# Side-chain changes in a nanobody designed against MsrB

The target was peptide methionine sulfoxide reductase MsrB.

Target sequence: MSRDEPRFDPERDEEWRSRLTPLQYHVTREGGTERPGTGSLNMEDRDGDYFCICCGNLLFTSQMKYDSGCGWPAFHTEHPEAGIRRLEDTSHGMVRVEVRCKDCDAHLGHVFDDGPLSLGGERYCINSASLDFVPEASQ

Starting nanobody, numbered sequentially along the chain: QVQLVESGGGLVQSGDSLRLSCTASGRDASIYDDGWYRQAPGKRRELVADITVGGTTNYADSVKGRFTISRDNTKDTVYLQMNSLKPEDTAVYYCNANNVITERNYWGKGTQVTVSS

The two are predicted to dock like this:
């Protein structure tokens, strides 16, 4: 009998459930997606840094953010030390590339190959609920 | 090329009803979540209602019970039935289509709704 055991750590999960909002938990721990155009960071244009909401890993900077029209925060590259993991996703009958935080395995969003060619050709389409933005002025 | 054309906007009195239509073309309707957004002068664009590929609907609190989103897949048309209109519903209403696979959004040019008291 094959047991399909999820990699579940009750102590980490309890901390996340107690600290994260229901939306943040749903997106990062359950692989959910925000509705387009509703994320708090969609129009964020201040200088600053974007961290994983679950574990604080530095993922993106404001210089990497651009207006892609995708309905979620979009970045053309990740911070050099972010180490974002890429996983195949076939959930909608086509192959997409899911991106996750390397330290806590939080679902962040997807990466596509239709980004600006002058900036490397990639588009990270990231849920606002996965991110904690810290403006440069507050640092 | 995905195109969205809104229609049905206009000037109405407080308490009236209005039905907006958004006709889509150039797409496979089975892979889109569709929605209505609005933008009043000096305000940010806000979600009014959406409908997923599976037919699940969602509404902004300010319109629950008054507005209804629906979709006719044979005409690739999304409707917003707006009842009991109030002056605060005055805005440009935009149709939105989100490709659930590529996560690209498409927007119509908008249709003006003005509700006088």
């Amino acid at each position: 009998m094959s047991r399909d055991e999820p990699r579940f750590d009750p102590e980490r999960d309890e901390e996340w459930r107690s600290r994260l909002t229901p939306l943040q938990y749903h997106v990062t721990r359950e692989g959910g997606t925000e509705r387009p155009g509703t994320g708090s960071l969609n129009m964020e244009d201040r200088d600053g840094d974007y961290f994983c909401i679950c574990c604080g890993n530095l993922l993106f900077t404001s210089q990497m953010k651009y207006d892609s029209g995708c309905g979620w925060p979009a970045f053309h590259t990740e911070h050099p030390e972010a180490g974002i993991r890429r996983l195949e996703d076939t959930s909608h009958g086509m192959v997409r590339v899911e991106v996750r935080c390397k330290d806590c395995d939080a679902h962040l969003g997807h990466v596509f190959d239709d980004g600006p060619l002058s900036l490397g050709g990639e588009r990270y389409c990231i849920n606002s609920a996965s991110l904690d933005f810290v403006p440069e002025a507050s640092q | 090329q995905v195109q969205l054309v809104e229609s049905g906007g206009g000037l109405v009195q407080s308490g009236d009803s209005l039905r907006l239509s958004c006709t889509a073309s150039g797409r496979d309707a089975s892979i889109y979540d569709d929605g209505w957004y609005r933008q009043a002068p000096g305000k940010r664009r806000e979600l009014v209602a959406d409908i997923t590929v599976g037919g699940t609907t969602n509404y902004a609190d300010s319109v629950k019970g008054r507005f209804t989103i629906s979709r006719d897949n044979t005409k690739d048309t999304v409707y917003l039935q707006m009842n009991s209109l109030k002056p605060e519903d005055t805005a440009v209403y935009y149709c939105n289509a989100n490709n659930v696979i590529t996560e690209r959004n498409y927007w119509g040019k908008g249709t003006q709704v003005t509700v006088s008291s």

All structures and binding changes described here were predicted by computation, and none was confirmed by measurement.

## N98R/T102N

Once N98R/T102N was introduced into the binder's CDR3 loop, the predicted interaction weakened. N98 had rested against the target's P36 and W72, while the backbone of T102 hydrogen-bonded to the target's R123. The mutant could not be placed reliably, leaving the cause unresolved.

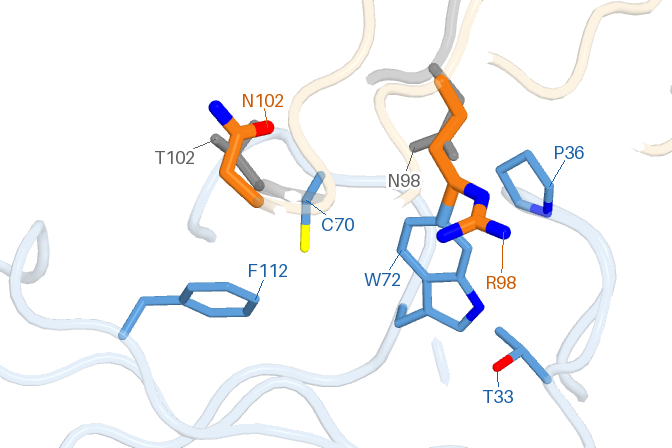
N98R/T102N, with old side chains in gray, new ones in orange and target residues, including P36, W72 and F112, in blue. In every panel, a dashed line is a polar contact in that particular model; a bond that most other predictions lack is treated as absent in the text.

## N96L/I101Y

With the starting design as the baseline, N96L/I101Y lowered predicted affinity. In CDR3, the binder's N96 had only grazed the target's P36, whereas I101 lay against the target's H92 and M94. Tyrosine may have fitted that surface poorly, but no dependable structure emerged to show it.

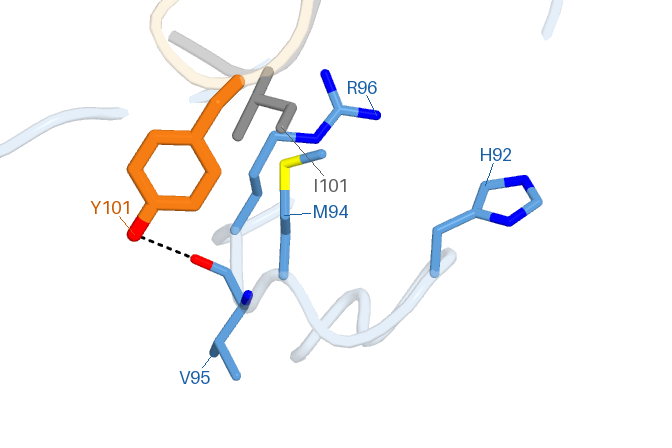
I101Y beside target residues H92, M94 and R96.

## V100I/I101G

All told, the V100I/I101G mutant was predicted to bind more strongly, and it became the best design so far. Like valine, I100 touched the target's H92 and made a backbone hydrogen bond to the target's R96, but it also reached M94. G101 gave up most of isoleucine's packing. The larger residue at 100 may have taken over that role while glycine let the loop relax.

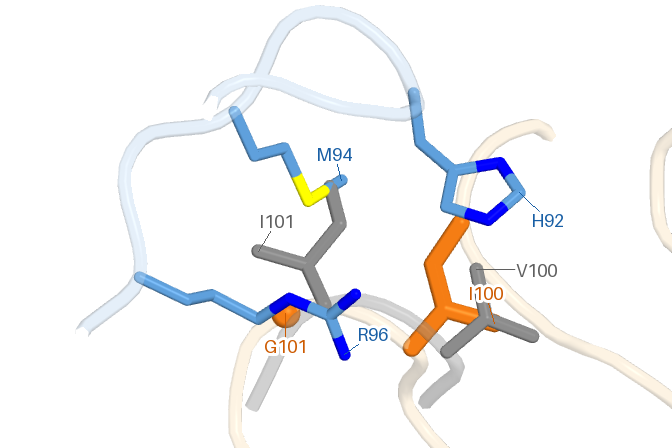
V100I/I101G with target residues H92, M94 and R96.

## G101Y/N105Q

Per the model, binding after G101Y/N105Q moved sharply downward from the best design so far. G101 had lightly brushed the target's M94, R96 and F112, and N105, also in CDR3, had sat against the target's P36 and G71. Both replacements added bulk, and again a mutant with Y101 had no trustworthy placement, although neither change could be blamed alone.

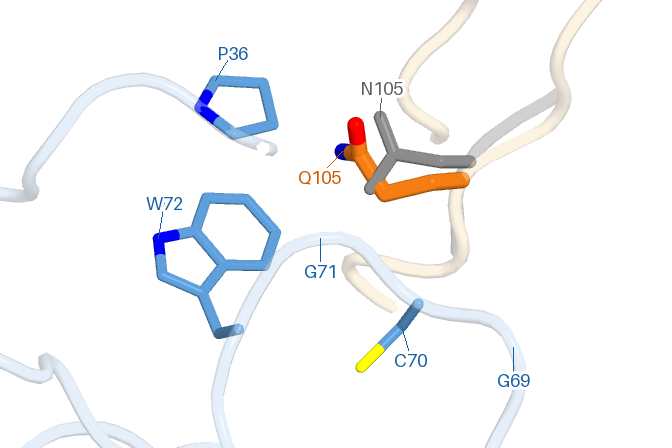
N105Q near target residues P36, C70, G71 and W72.

## I100V/N105S

Once I100V/N105S was introduced, the predicted interaction persisted essentially unaltered, and the changes were not kept. V100 made only faint contact with the target's M94 and R96, and S105 merely skimmed P36 and the G69 to W72 loop. The binder's R104 gained contact with the target's C70, perhaps offsetting the looser fit.

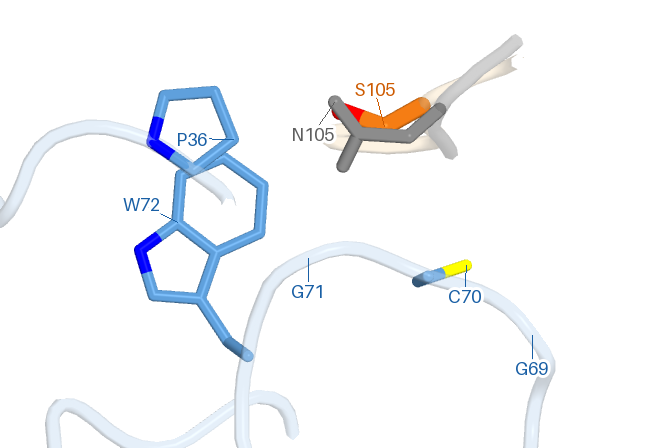
N105S with target residues P36 and G69 to W72.

## R104K/N105T

With the best design so far as the baseline, R104K/N105T raised predicted affinity, and both changes were carried forward. In CDR3, R104 had formed a salt bridge with the target's D114 and hydrogen bonds to the backbone of S68 and D114, but lay close to the target's like-charged R123. K104 lost those hydrogen bonds, kept the bridge and leaned on C70 and R123. T105 gained a hydrogen bond to the backbone of the target's G71. A short hydroxyl-bearing side chain plausibly suited this glycine-rich loop, though the two changes were not separated.

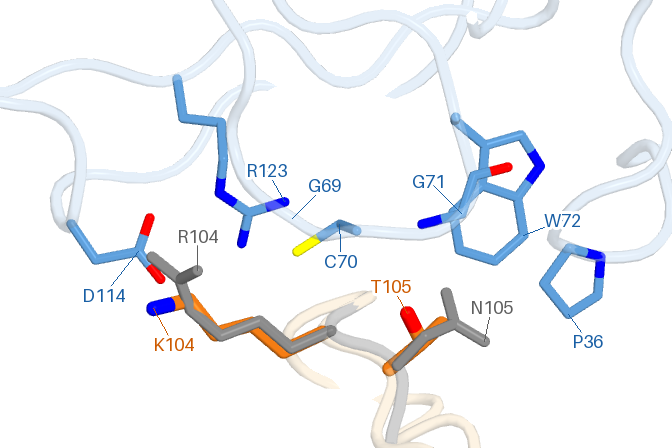
R104K/N105T with target residues C70, G71, D114 and R123.

## G101L/K104A

All told, the G101L/K104A mutant was predicted to bind far more weakly. Alanine could not replace the salt bridge from K104 to the target's D114, and leucine added bulk near the target's M94. Either might have mattered, since the mutant's position on the target was uncertain.

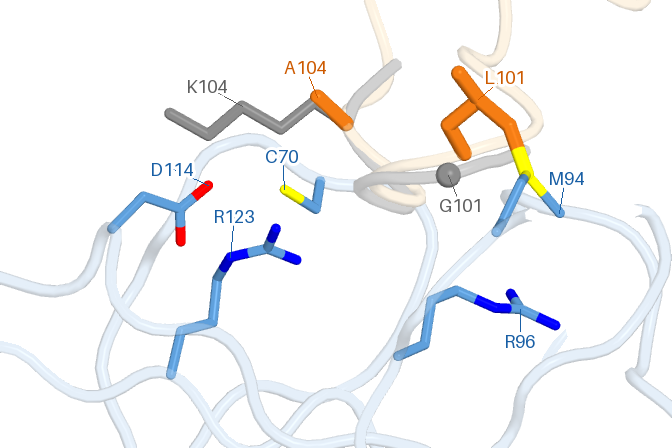
G101L/K104A near target residues M94, R96, D114 and R123.

## G101R/E103D

Per the model, binding after G101R/E103D moved downward. The binder's E103, in CDR3, had lain among the target's W72, H110, F112 and C125, with a salt bridge to R96, a hydrogen bond to H110 and a backbone hydrogen bond to R123. D103 retained only the bridge and the contacts with W72 and F112, suggesting that aspartate was too short. R101 settled against the target's M94 but also placed a positive charge near the target's R96.

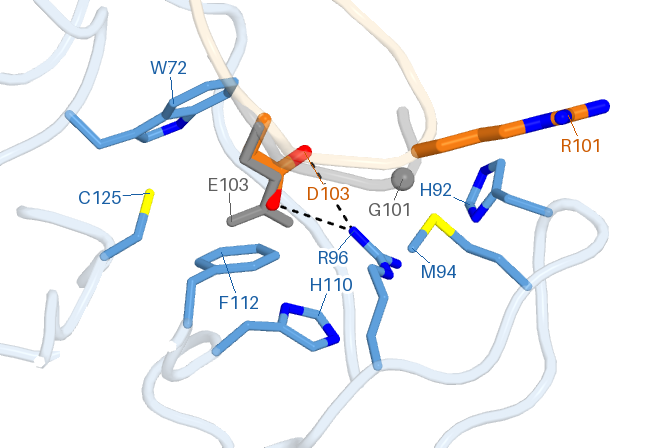
G101R/E103D with target residues W72, M94, R96, H110 and F112.

## G101D/E103I

Once G101D/E103I was introduced, the predicted interaction weakened greatly, and no reliable complex was obtained. Isoleucine could supply neither of the polar links from E103 to the target's R96 and H110. An acid at binder position 101 apparently did not substitute for them and may have been harmful itself.

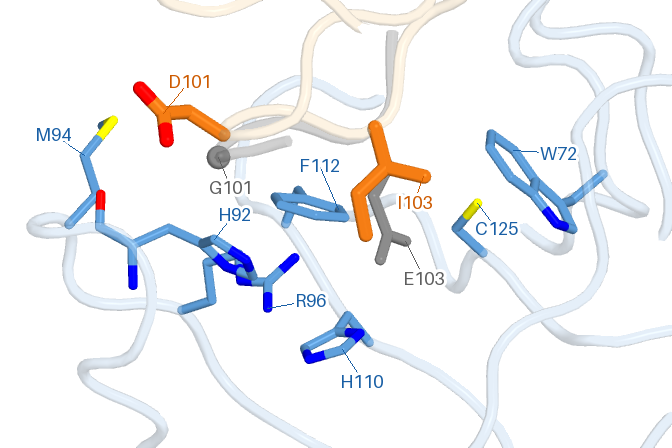
G101D/E103I near target residues W72, M94, R96 and H110.

## N96Q/I100L

With the best design so far as the baseline, N96Q/I100L lowered predicted affinity. The binder's Q96 remained at the fringe of the target's P36, and L100 preserved isoleucine's contact with the target's M94 and backbone hydrogen bond to R96. These contacts did not explain the decline, but E103 lost its backbone hydrogen bond to the target's R123, hinting at a shift in the loop.

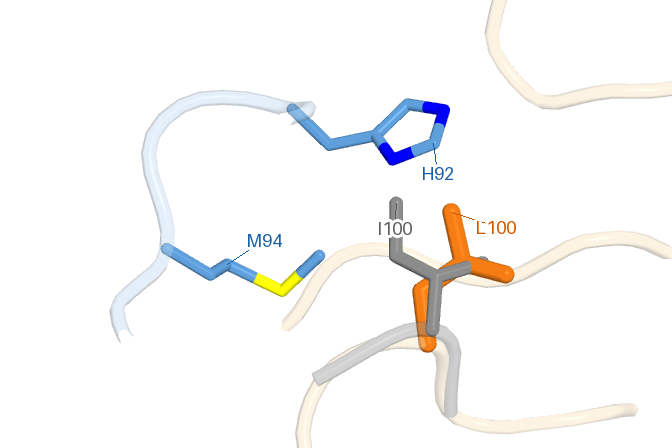
I100L beside target residues H92 and M94.

## D50E/N98V

All told, the D50E/N98V mutant was predicted to bind more weakly. In CDR2, E50 maintained aspartate's salt bridge to the target's R35, while V98 still touched the target's P36 and W72. The losses lay elsewhere: the binder's N58 left R35, and E103 lost its backbone bond to the target's R123. The new shapes may have unsettled the surrounding fit.

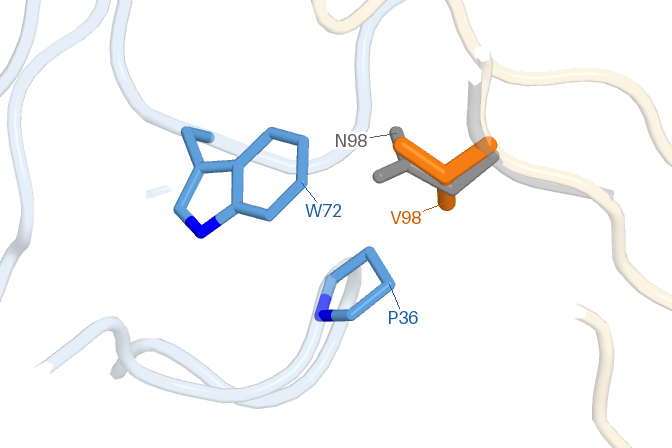
N98V with target residues P36 and W72.

## N96D/N98D

Per the model, binding after N96D/N98D moved downward. The binder's D96 had no consistent contact with the target, and D98 kept the target's P36 but lost W72. Carboxylates are costly to strip of water, and these two rings offered no compensating positive charge, which may explain the result.

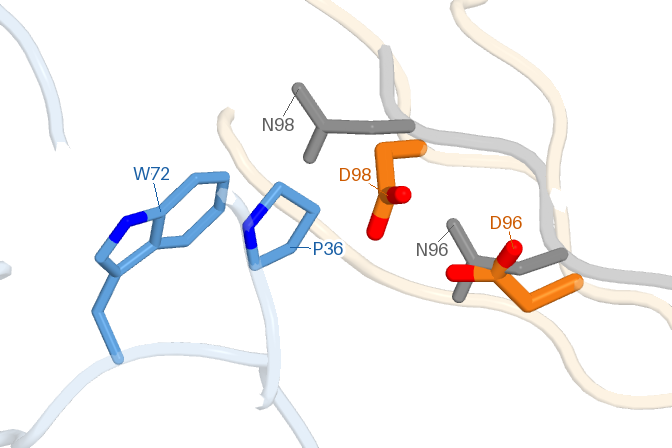
N96D/N98D near target residues P36 and W72.

## D50L/T105S

Once D50L/T105S was introduced, the predicted interaction weakened. L50 still lay against the target's R35 but could not form a salt bridge. S105 touched the target's C70 and lacked threonine's hydrogen bond to G71, so a hydroxyl alone seemed insufficient. Either lost polar link could have contributed.

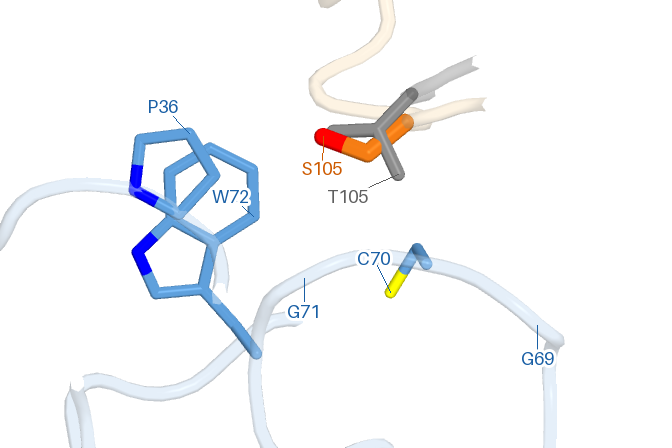
T105S with target residues P36, C70, G71 and W72.

## I100T/E103F

With the best design so far as the baseline, I100T/E103F lowered predicted affinity. T100 kept the backbone hydrogen bond to the target's R96 but lost contact with M94. F103 filled the glutamate's site, touching the target's T33, W72, R96, H110, F112 and C125 without any of the former polar bonds. The site thus accepted a ring, but packing apparently could not repay the combined losses.

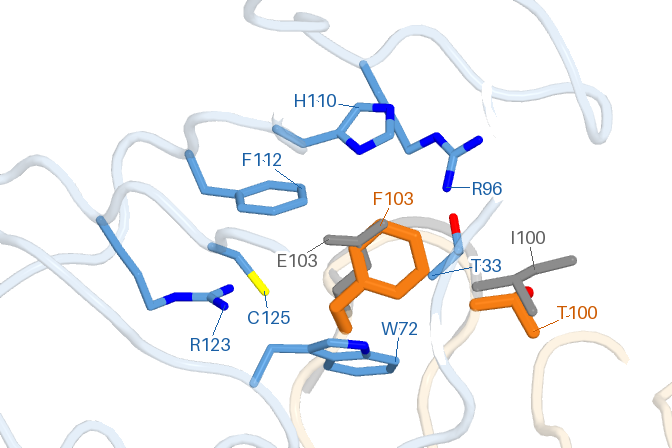
I100T/E103F with target residues including W72, R96, H110 and F112.

## N58D/K104R

All told, the N58D/K104R mutant was predicted to bind about as well as the best design so far, and it was not adopted. In CDR2, D58 added a salt bridge to asparagine's contact with the target's R35. R104 kept the bridge to the target's D114 and recovered hydrogen bonds to the S68 and D114 backbone, while sitting near the positive R123. Repulsion or the cost of desolvation may have cancelled the extra bonds.

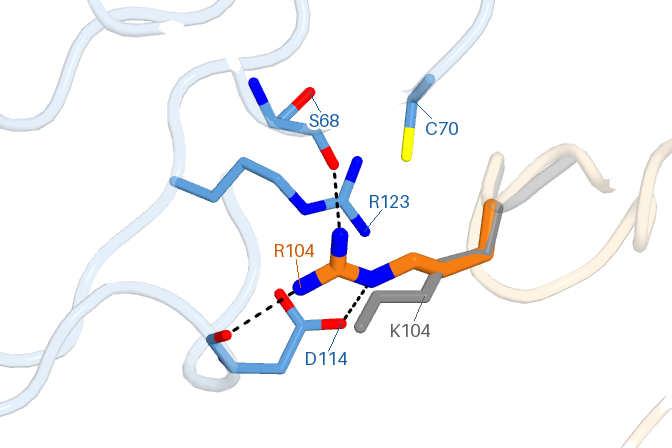
K104R with target residues S68, C70, D114 and R123.

## D50Y/N58E

Per the model, binding after D50Y/N58E moved strongly upward, and this mutant became the best design so far. Y50 gave up aspartate's salt bridge but lay against both R35 and P36 of the target. E58 supplied a bridge to R35 instead, and T105 gained contact with P36. Aromatic rings pair well with arginine and proline, so the two changes plausibly cooperated, one providing surface and the other charge.

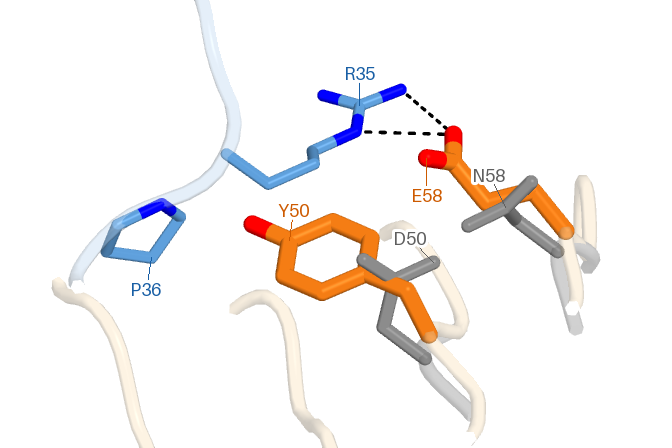
D50Y/N58E with target residues R35 and P36.

## Y50L/E103P

Once Y50L/E103P was introduced, the predicted interaction weakened severely, with no credible placement on the target. Leucine removed the ring that had covered the target's R35 and P36. Proline removed the carboxylate serving the target's R96 and H110 and constrained the CDR3 backbone. Their separate effects remained unknown.

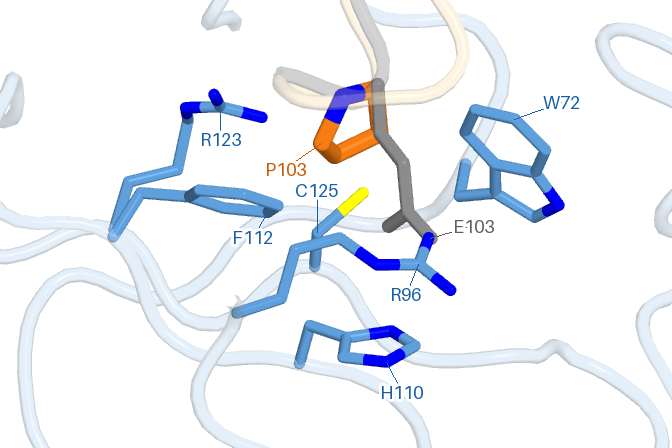
E103P, laid onto the earlier design's pose, with target residues including W72, R96, H110 and R123.

## The best design and what the predictions favored

The best design overall carried D50Y/N58E/V100I/I101G/R104K/N105T. It was predicted to bind far better than the starting nanobody, although its modelled interface was only moderately certain.

Final sequence: QVQLVESGGGLVQSGDSLRLSCTASGRDASIYDDGWYRQAPGKRRELVAYITVGGTTEYADSVKGRFTISRDNTKDTVYLQMNSLKPEDTAVYYCNANNIGTEKTYWGKGTQVTVSS

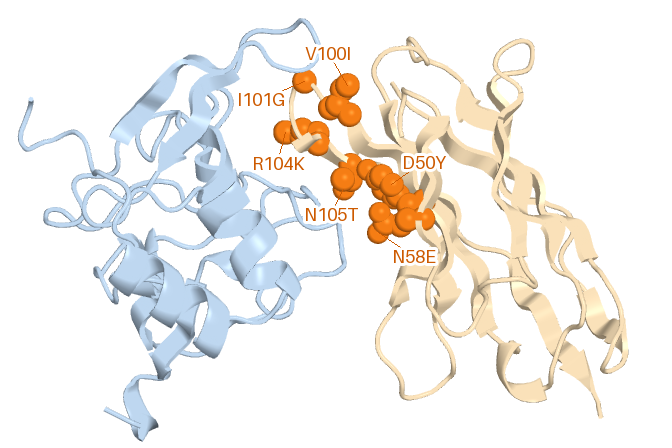
The whole final complex, with the target in pale blue, the binder in pale orange and side chains differing from the start as orange spheres.

Because every mutant combined two changes, preferences at single positions remained inferences. In CDR3, the predictions favored glutamate at binder position 103, long enough to engage the target's R96 and H110 beside W72 and F112. They also favored a positive side chain at 104 facing the target's D114, isoleucine at 100 against M94, glycine at 101, and neutral asparagine at 98 and threonine at 105 beside P36 and W72. The backbone at binder positions 100, 102 and 103 secured the loop to the target's R96 and R123.

Around the target's R35 and P36, the predictions favored an aromatic ring at binder position 50 paired with glutamate at 58, supported by framework residues Y37 and L47. They disfavored shortening or neutralizing E103, removing the charge at 104, leaving the target's R35 without an acidic partner, placing acids at binder positions 96 and 98 together, and replacing G101 with tyrosine, leucine or a charged residue.